# Reshaping a minibinder against a bacterial Aha1-like protein

A lone tryptophan, set in a loop between a glutamate and a lysine, is the most distinctive residue of this binding site. It belongs to our target, a bacterial Activator of Hsp90 ATPase homologue 1/2-like C-terminal domain-containing protein.

Target sequence: MNQPSPAHELLVRKNITVAASPERAFEVFAREMGSWWPLPTHHIGAAEAVDVVVEPFAGGRWFERGADGIECDWGGVIAWEPPHRLLLAWELDAEWKHDPSVRSEVEVRFVPEGGGTRVELEHRKLSVFGERAAELRGILDSPGGWGGMLQEFAAKAR

Starting minibinder, 63 residues: VEEIKRILRSLRRQYRKIKRLYIDFLENGDDSDIFYQGDLEAGLIMLDVKIKRYEKELKEAQQ

Predicted complex (target, then binder):
């Protein structure tokens, strides 16, 4: 079945190959997100962010922790299927505030490739942003979006 | 009111820090490092959104 074009589905799709096994790549991506996520620049809380956490189970939380001890939700965990698949609910609106009614999805697959892993990320259901969907897609697709974030992840996934 | 002012001081400190890194990158950085540049630009944009939000909240609280 042919994939619809990006213009047909509002989504961002990125991939990167890392030298780590699927198990290690999943661990770094999901369990060690705070070690590679660009927290000084990419966070929603008022205080400086010191960590980001993905709880390791379906129905878990996805949130940042600030230097003030306050936790700010980014969304949740829809599926936790190590080592091959993580599905996250992105619940940040176009103003970068947490709003559970503004829900898009980030799927991350970890596919064995040679001696390493091909990590495939897809942020979909961006139509939830309504009239601002194209703007948000552009931001998420930019170098400061998922592509750059996957580069930082790959630097840690060894 | 006082908590909002404290928050704004923190946000403005964060903005100045990222701005200094960005200016340094423009002057001295490897301009092929588009991902790092993108990170800094995104950070300034998000901080500006937050600062404006709390500035509005402060103004409303002082009325």
């Amino acid at each position: 079945m042919n994939q619809p074009s990006p213009a047909h589905e509002l989504l961002v799709r990125k991939n990167i190959t890392v030298a780590a096994s699927p198990e290690r790549a999943f661990e770094v991506f999901a369990r060690e997100m705070g070690s590679w996520w660009p927290l000084p620049t990419h966070h929603i809380g008022a205080a400086e962010a010191v960590d980001v956490v993905v709880e390791p189970f379906a129905g878990g939380r996805w949130f940042e922790r600030g230097a003030d001890g306050i936790e700010c939700d980014w969304g949740g965990v829809i599926a936790w299927e190590p080592p091959h698949r993580l599905l996250l609910a992105w619940e940040l609106d176009a103003e970068w505030k947490h709003d559970p009614s503004v829900r898009s999805e980030v799927e991350v697959r970890f596919v064995p490739e040679g001696g390493g892993t091909r990590v495939e990320l897809e942020h979909r259901k961006l139509s939830v942003f309504g009239e601002r969907a194209a703007e948000l897609r552009g931001i998420l697709d930019s170098p400061g979006g998922w592509g750059g974030m996957l580069q930082e992840f790959a630097a840690k996934a060894r | 009111v006082e908590e909002i002012k404290r928050i704004l001081r923190s946000l403005r400190r964060q903005y100045r820090k990222i701005k200094r890194l960005y200016i340094d990158f423009l002057e001295n950085g490897d301009d092929s490092d588009i991902f790092y540049q993108g990170d800094l630009e995104a950070g300034l944009i998000m901080l500006d959104v937050k600062i404006k939000r709390y500035e509005k909240e402060l103004k409303e609280a002082q009325q």

Every structure and outcome here is a computed prediction, untested by experiment. Each variant is built on the current lead, the best design so far, and compared with it. Swaps carry forward only when their variant takes the lead.

## p.Ile7Phe + p.Gly38His

Binder Ile7, in helix 1, rests on target Ala46, while Gly38, in helix 2, grazes target Pro143 and Gly144. What happens with a ring at each position?

The variant scores about level with the start. Phe7 still meets Ala46 and His38 lies against Pro143, so the added bulk finds no new partner.

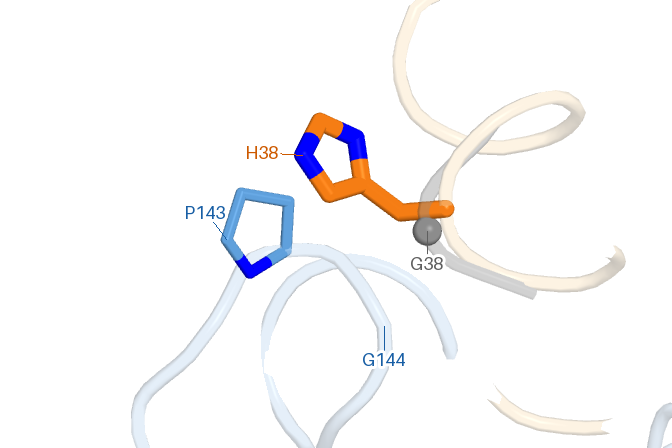
The p.Gly38His swap beside target Pro143 and Gly144, with the old side chain gray, the new one orange and target residues blue. Each close-up shows one of several predicted models, with close polar atoms joined by dashes; the description keeps to bonds found in a majority of the models.

## p.Met46Phe

Met46, in binder helix 2, leans on target Trp96. Does a tryptophan prefer an aromatic neighbor?

The ranking hardly moves. Phe46 touches target His42 as well as Trp96, suggesting that either sizable hydrophobic side chain serves.

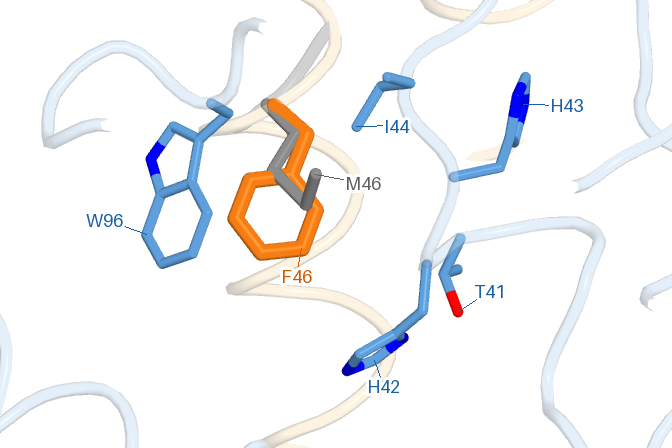
The p.Met46Phe swap near target His42, Ile44 and Trp96.

## p.Leu40Asn

Leu40, in binder helix 2, only brushes target Thr41. How much can a polar replacement matter?

This variant scores far below the current lead, and no reliable bound arrangement emerges. So faint a contact cannot explain that. Leucine may support the binder's own fold, which asparagine, polar and a poor helix former, could unsettle.

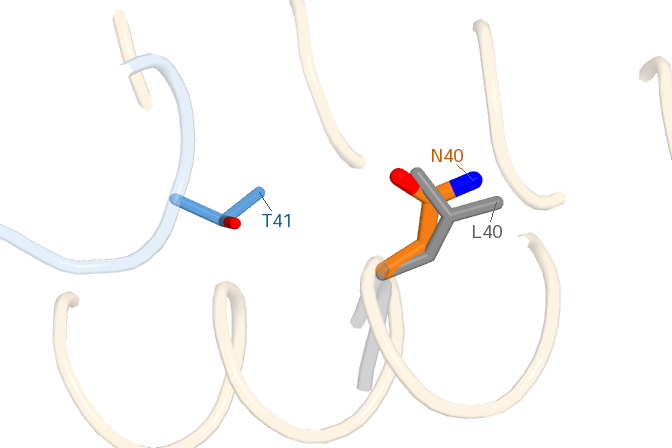
The p.Leu40Asn swap beside target Thr41.

## p.Gln14Tyr + p.Arg53Asp

Binder Gln14, in helix 1, hydrogen-bonds to target His43 and the Ala46 backbone and touches Glu48. Binder Arg53, in helix 2, bonds to the target's Glu95 backbone and lies against Lys97. What do tyrosine and aspartate make of these positions?

Together they underperform badly in silico, leaving the binder's placement uncertain. Lost hydrogen bonds are a plausible cause, though neither swap can be singled out.

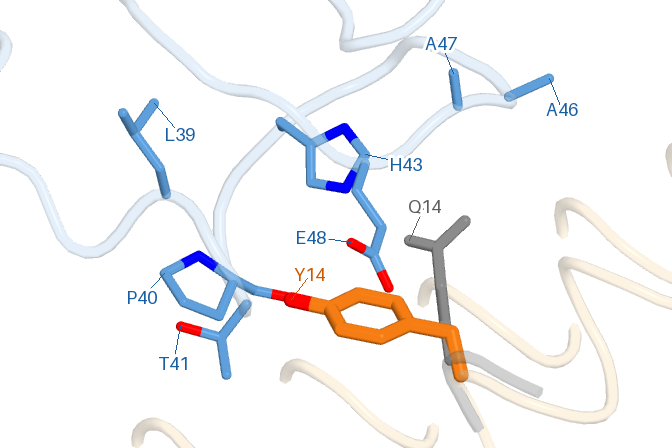
The p.Gln14Tyr swap near target His43, Ala46 and Glu48, with the variant laid onto the earlier design's pose.

## p.Asp39Tyr

Asp39, in binder helix 2, sits against target Pro38 and His42, close to the like charge of Glu152. What follows if neutral tyrosine takes its place?

The variant scores below the current lead. Tyr39 keeps both packing partners, adds target Gly148 and Glu152, and hydrogen-bonds to the Gly148 backbone. These richer contacts leave the decline unexplained.

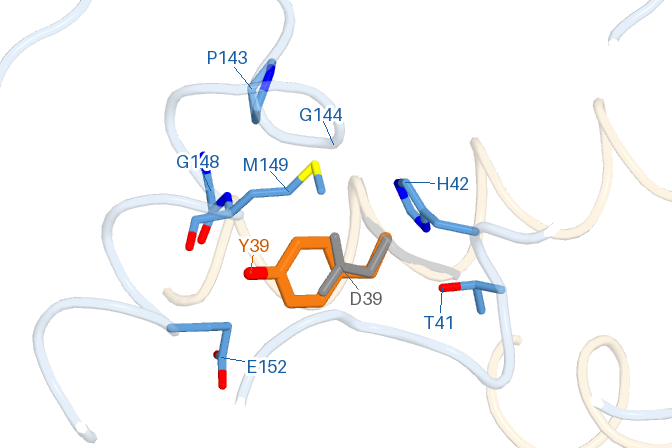
The p.Asp39Tyr swap among target His42, Gly148 and Glu152.

## p.Phe35Val + p.Val49Thr

In binder helix 2, Phe35 covers target Pro143, Gly147, Gly148 and Gln151, while Val49 scarcely reaches target Glu95. What if the first shrinks and the second gains a hydroxyl?

The pair outperforms the start in silico and becomes the current lead. Val35 fits against target Gly148, Gln151 and Glu152, and Thr49 against Glu95 and Trp96, although binder Arg53 loses its backbone hydrogen bond. Valine may suit the target helix, or threonine the partly polar loop, but the credit cannot be divided.

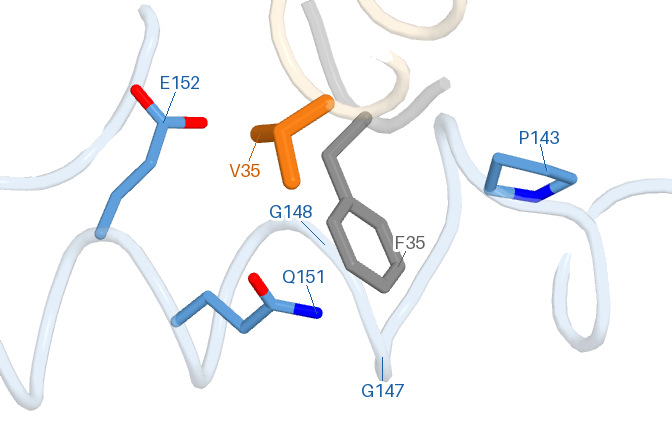
The p.Phe35Val swap near target Gly148, Gln151 and Glu152.

## p.Lys17His + p.Arg53Glu

Binder Lys17, in helix 1, forms a salt bridge with target Glu48, and binder Arg53 rests on target Lys97. How does the design respond when both positive residues are replaced?

It scores far below the current lead. His17 has no lasting target contact, though Glu53 pairs with Lys97 and binder Arg13 picks up Glu48. The new salt bridges apparently fail to repay what one or both swaps cost.

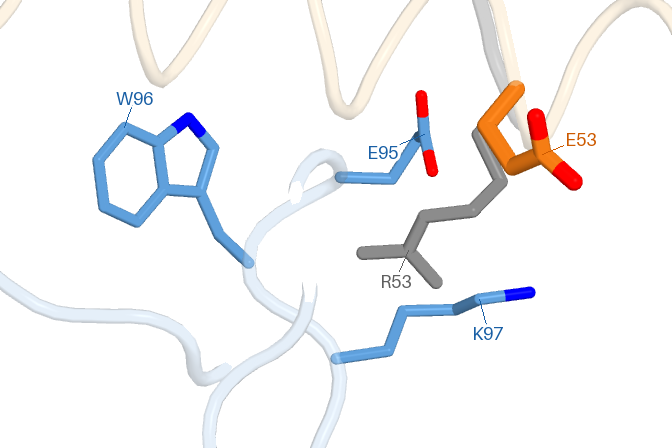
The p.Arg53Glu swap beside target Glu95, Trp96 and Lys97.

## p.Lys56Arg

Lys56, late in binder helix 2, has no consistent partner on the target. Can exchanging one positive residue for another make a difference?

It can: the variant scores above the current lead and replaces it. Arg56 forms a salt bridge with target Glu95, probably helped by its longer reach and broad charged tip. Binder Arg53 also packs against Glu95 and regains its bond to that backbone.

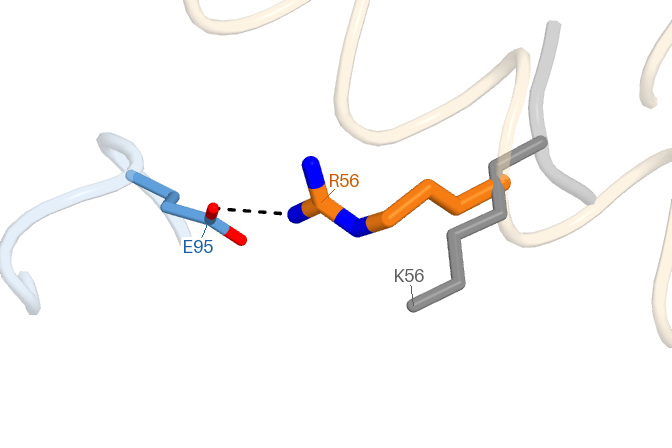
The p.Lys56Arg swap beside target Glu95.

## p.Arg53Phe

Binder Arg53 now lies along target Glu95 and Lys97 and bonds to the Glu95 backbone. How does a flat, nonpolar ring compare?

Phenylalanine underperforms in silico. It keeps both packing partners but offers neither a hydrogen bond nor a positive charge, which suggests that packing is only part of arginine's contribution.

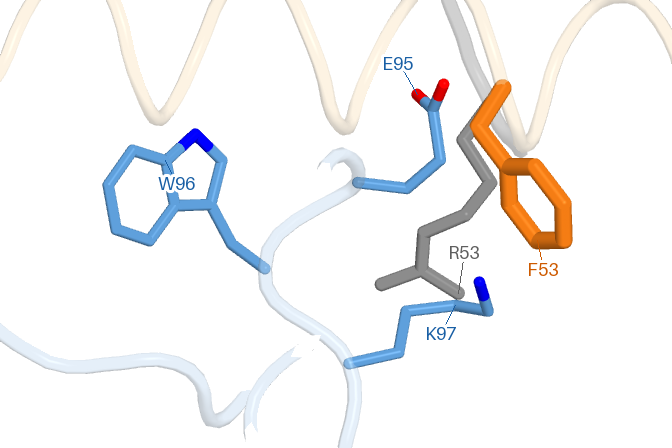
The p.Arg53Phe swap near target Glu95, Trp96 and Lys97.

## p.Ile34Glu + p.Val35Lys

In binder helix 2, Ile34 skims target Pro143, and Val35 meets target Gly148, Gln151 and Glu152. What do two charges bring to this patch?

The result scores below the current lead. Lys35 makes a salt bridge with Glu152 but leaves Gln151, and Glu34 stays marginal. Binder Asp39 and Ala42 lose target Pro38 and Gly144, respectively, so the pair may disturb the local fit.

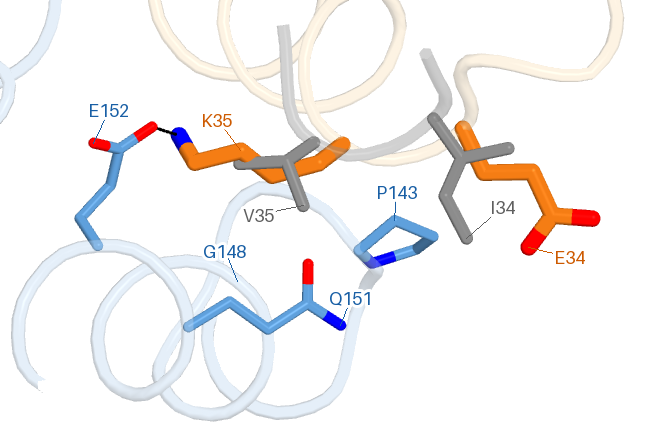
The p.Ile34Glu + p.Val35Lys swaps near target Pro143, Gln151 and Glu152.

## p.Arg53Glu

Binder Arg53 touches both acidic Glu95 and basic Lys97 on the target. Which charge suits the position when nothing else is swapped?

Glutamate underperforms arginine by a wide margin in silico. It bridges to Lys97 but gives up Glu95, and binder Ala42, Met46 and Lys50 each shed a packing contact. Repulsion from Glu95 may be shifting the helix.

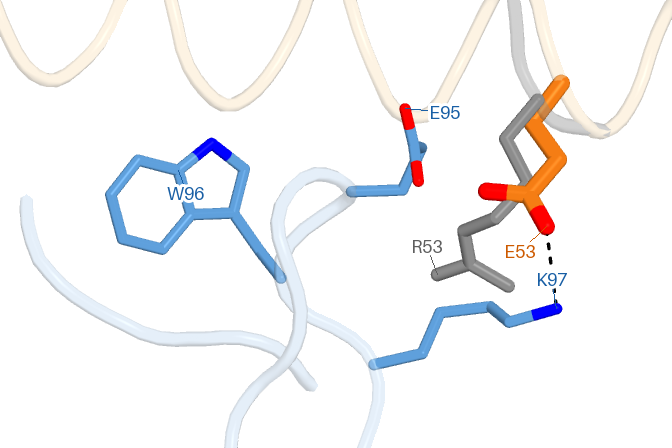
The p.Arg53Glu swap with target Glu95, Trp96 and Lys97.

## p.Gly38Asn

Binder Gly38 makes only glancing contact with target Pro143 and Gly144. Does a small amide change things?

The two designs score about alike. Asn38 settles on Pro143 while binder Val35 loses target Gly148, perhaps an even trade. As with histidine, the position seems tolerant.

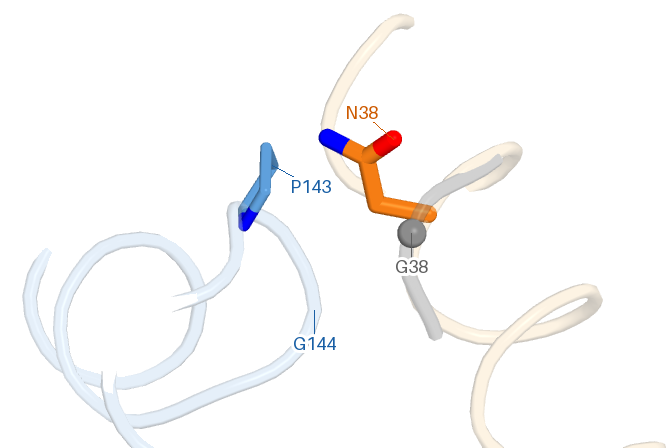
The p.Gly38Asn swap beside target Pro143 and Gly144.

## p.Met46Trp + p.Arg53Asn

In the current lead, Met46 touches target His42 and Trp96, while Arg53 engages target Glu95 and Lys97. What comes of enlarging one and shortening the other?

The combination scores far below the current lead. Trp46 spreads across target His42, His43, Ile44 and Trp96, and Asn53 hydrogen-bonds to Glu95, but binder Arg56 loses its salt bridge. Earlier single swaps make losing Arg53 a likely cause, though the bulky tryptophan may contribute.

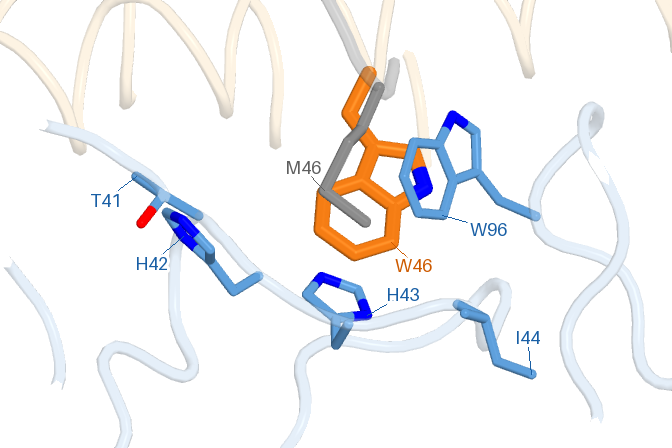
The p.Met46Trp swap among target His42, His43, Ile44 and Trp96.

## p.Arg56Asn

Binder Arg56 pairs with target Glu95. How does a short, neutral hydrogen-bonding residue fare there?

Asparagine underperforms in silico. It finds no stable target contact, much like the original lysine, supporting the idea that this position needs both charge and reach.

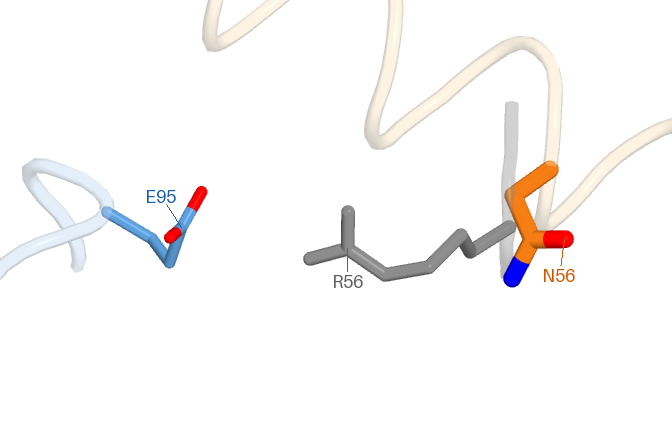
The p.Arg56Asn swap near target Glu95.

## p.Ala42Ser + p.Met46Val

In binder helix 2, Ala42 rests on target Gly144, and Met46 on target His42 and Trp96. What about serine and valine here?

This variant scores far below the current lead. Ser42 keeps Gly144, while Val46 touches only Trp96. Shorter reach at 46, added polarity at 42, or the weaker helix preference of both newcomers could be responsible.

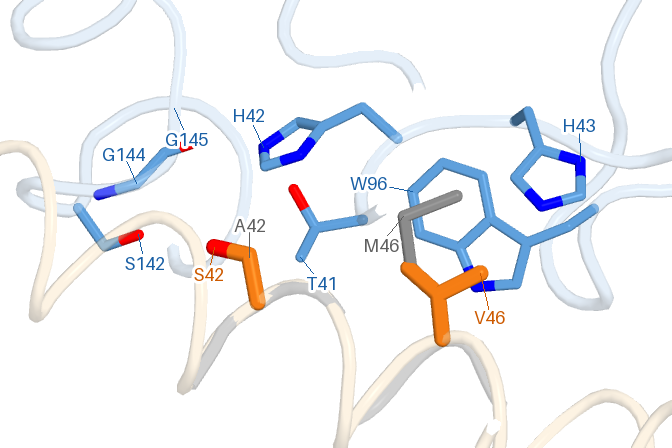
The p.Ala42Ser + p.Met46Val swaps near target His42, Trp96 and Gly144.

## p.Lys50Met

Lys50, in binder helix 2, hydrogen-bonds to the target's His43 backbone and lies against Ile44 and Trp96. What happens without its charged tip?

Methionine outperforms lysine in silico, and this variant becomes the current lead. Met50 keeps Ile44 and Trp96 without the hydrogen bond. It probably suits these hydrophobic neighbors by avoiding the cost of partly burying a charge.

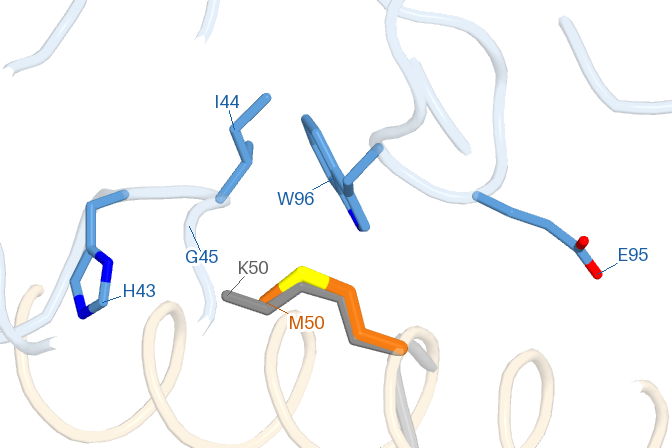
The p.Lys50Met swap among target His43, Ile44 and Trp96.

## p.Thr49Trp

Binder Thr49 sits against target Glu95 and Trp96. What does a much larger side chain do here?

The variant scores below the current lead. Trp49 instead contacts target Arg132 and Glu135, hydrogen-bonding to the latter. Those new partners seemingly do not make up for leaving the Trp96 loop.

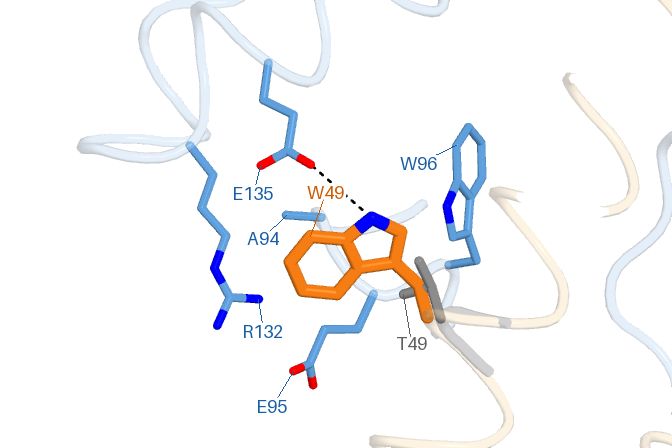
The p.Thr49Trp swap near target Glu95, Trp96, Arg132 and Glu135.

## The design with p.Phe35Val + p.Val49Thr + p.Lys50Met + p.Lys56Arg

The best design overall carries these four swaps. It scores far above the start, and its interface is predicted with confidence.

Final sequence: VEEIKRILRSLRRQYRKIKRLYIDFLENGDDSDIVYQGDLEAGLIMLDTMIKRYERELKEAQQ

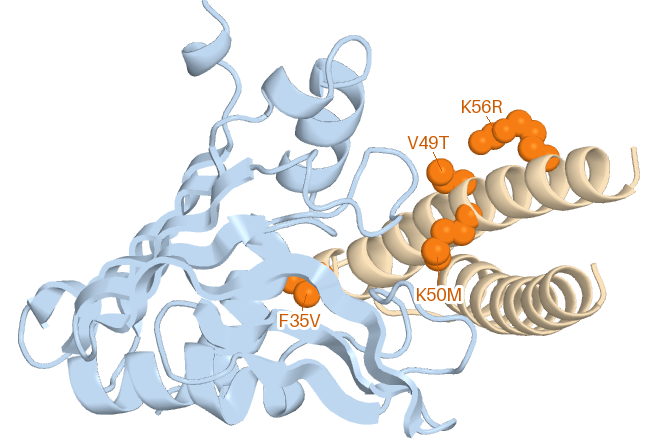
The whole final complex, with the target pale blue, the binder pale orange and side chains that differ from the start as orange spheres.

So what does this target want from a binder? The predictions favor long hydrophobic side chains at binder positions 46 and 50, against target Trp96 and Ile44: methionine at both, or possibly phenylalanine at 46. They also favor arginines at 53 and 56, engaging the backbone and charge of target Glu95. Compact Val35 and Thr49 are favored as a pair.

Around that center, the models support keeping binder Asp39 and Leu40 and, less conclusively, Gln14 for its hydrogen bonds and Ala42 against target Gly144. Binder position 38 appears forgiving. The predictions disfavor an acid or a nonpolar ring at 53, asparagine at 40 or 56, and large rings at 39 or 49, even where such a swap adds a salt bridge or hydrogen bond.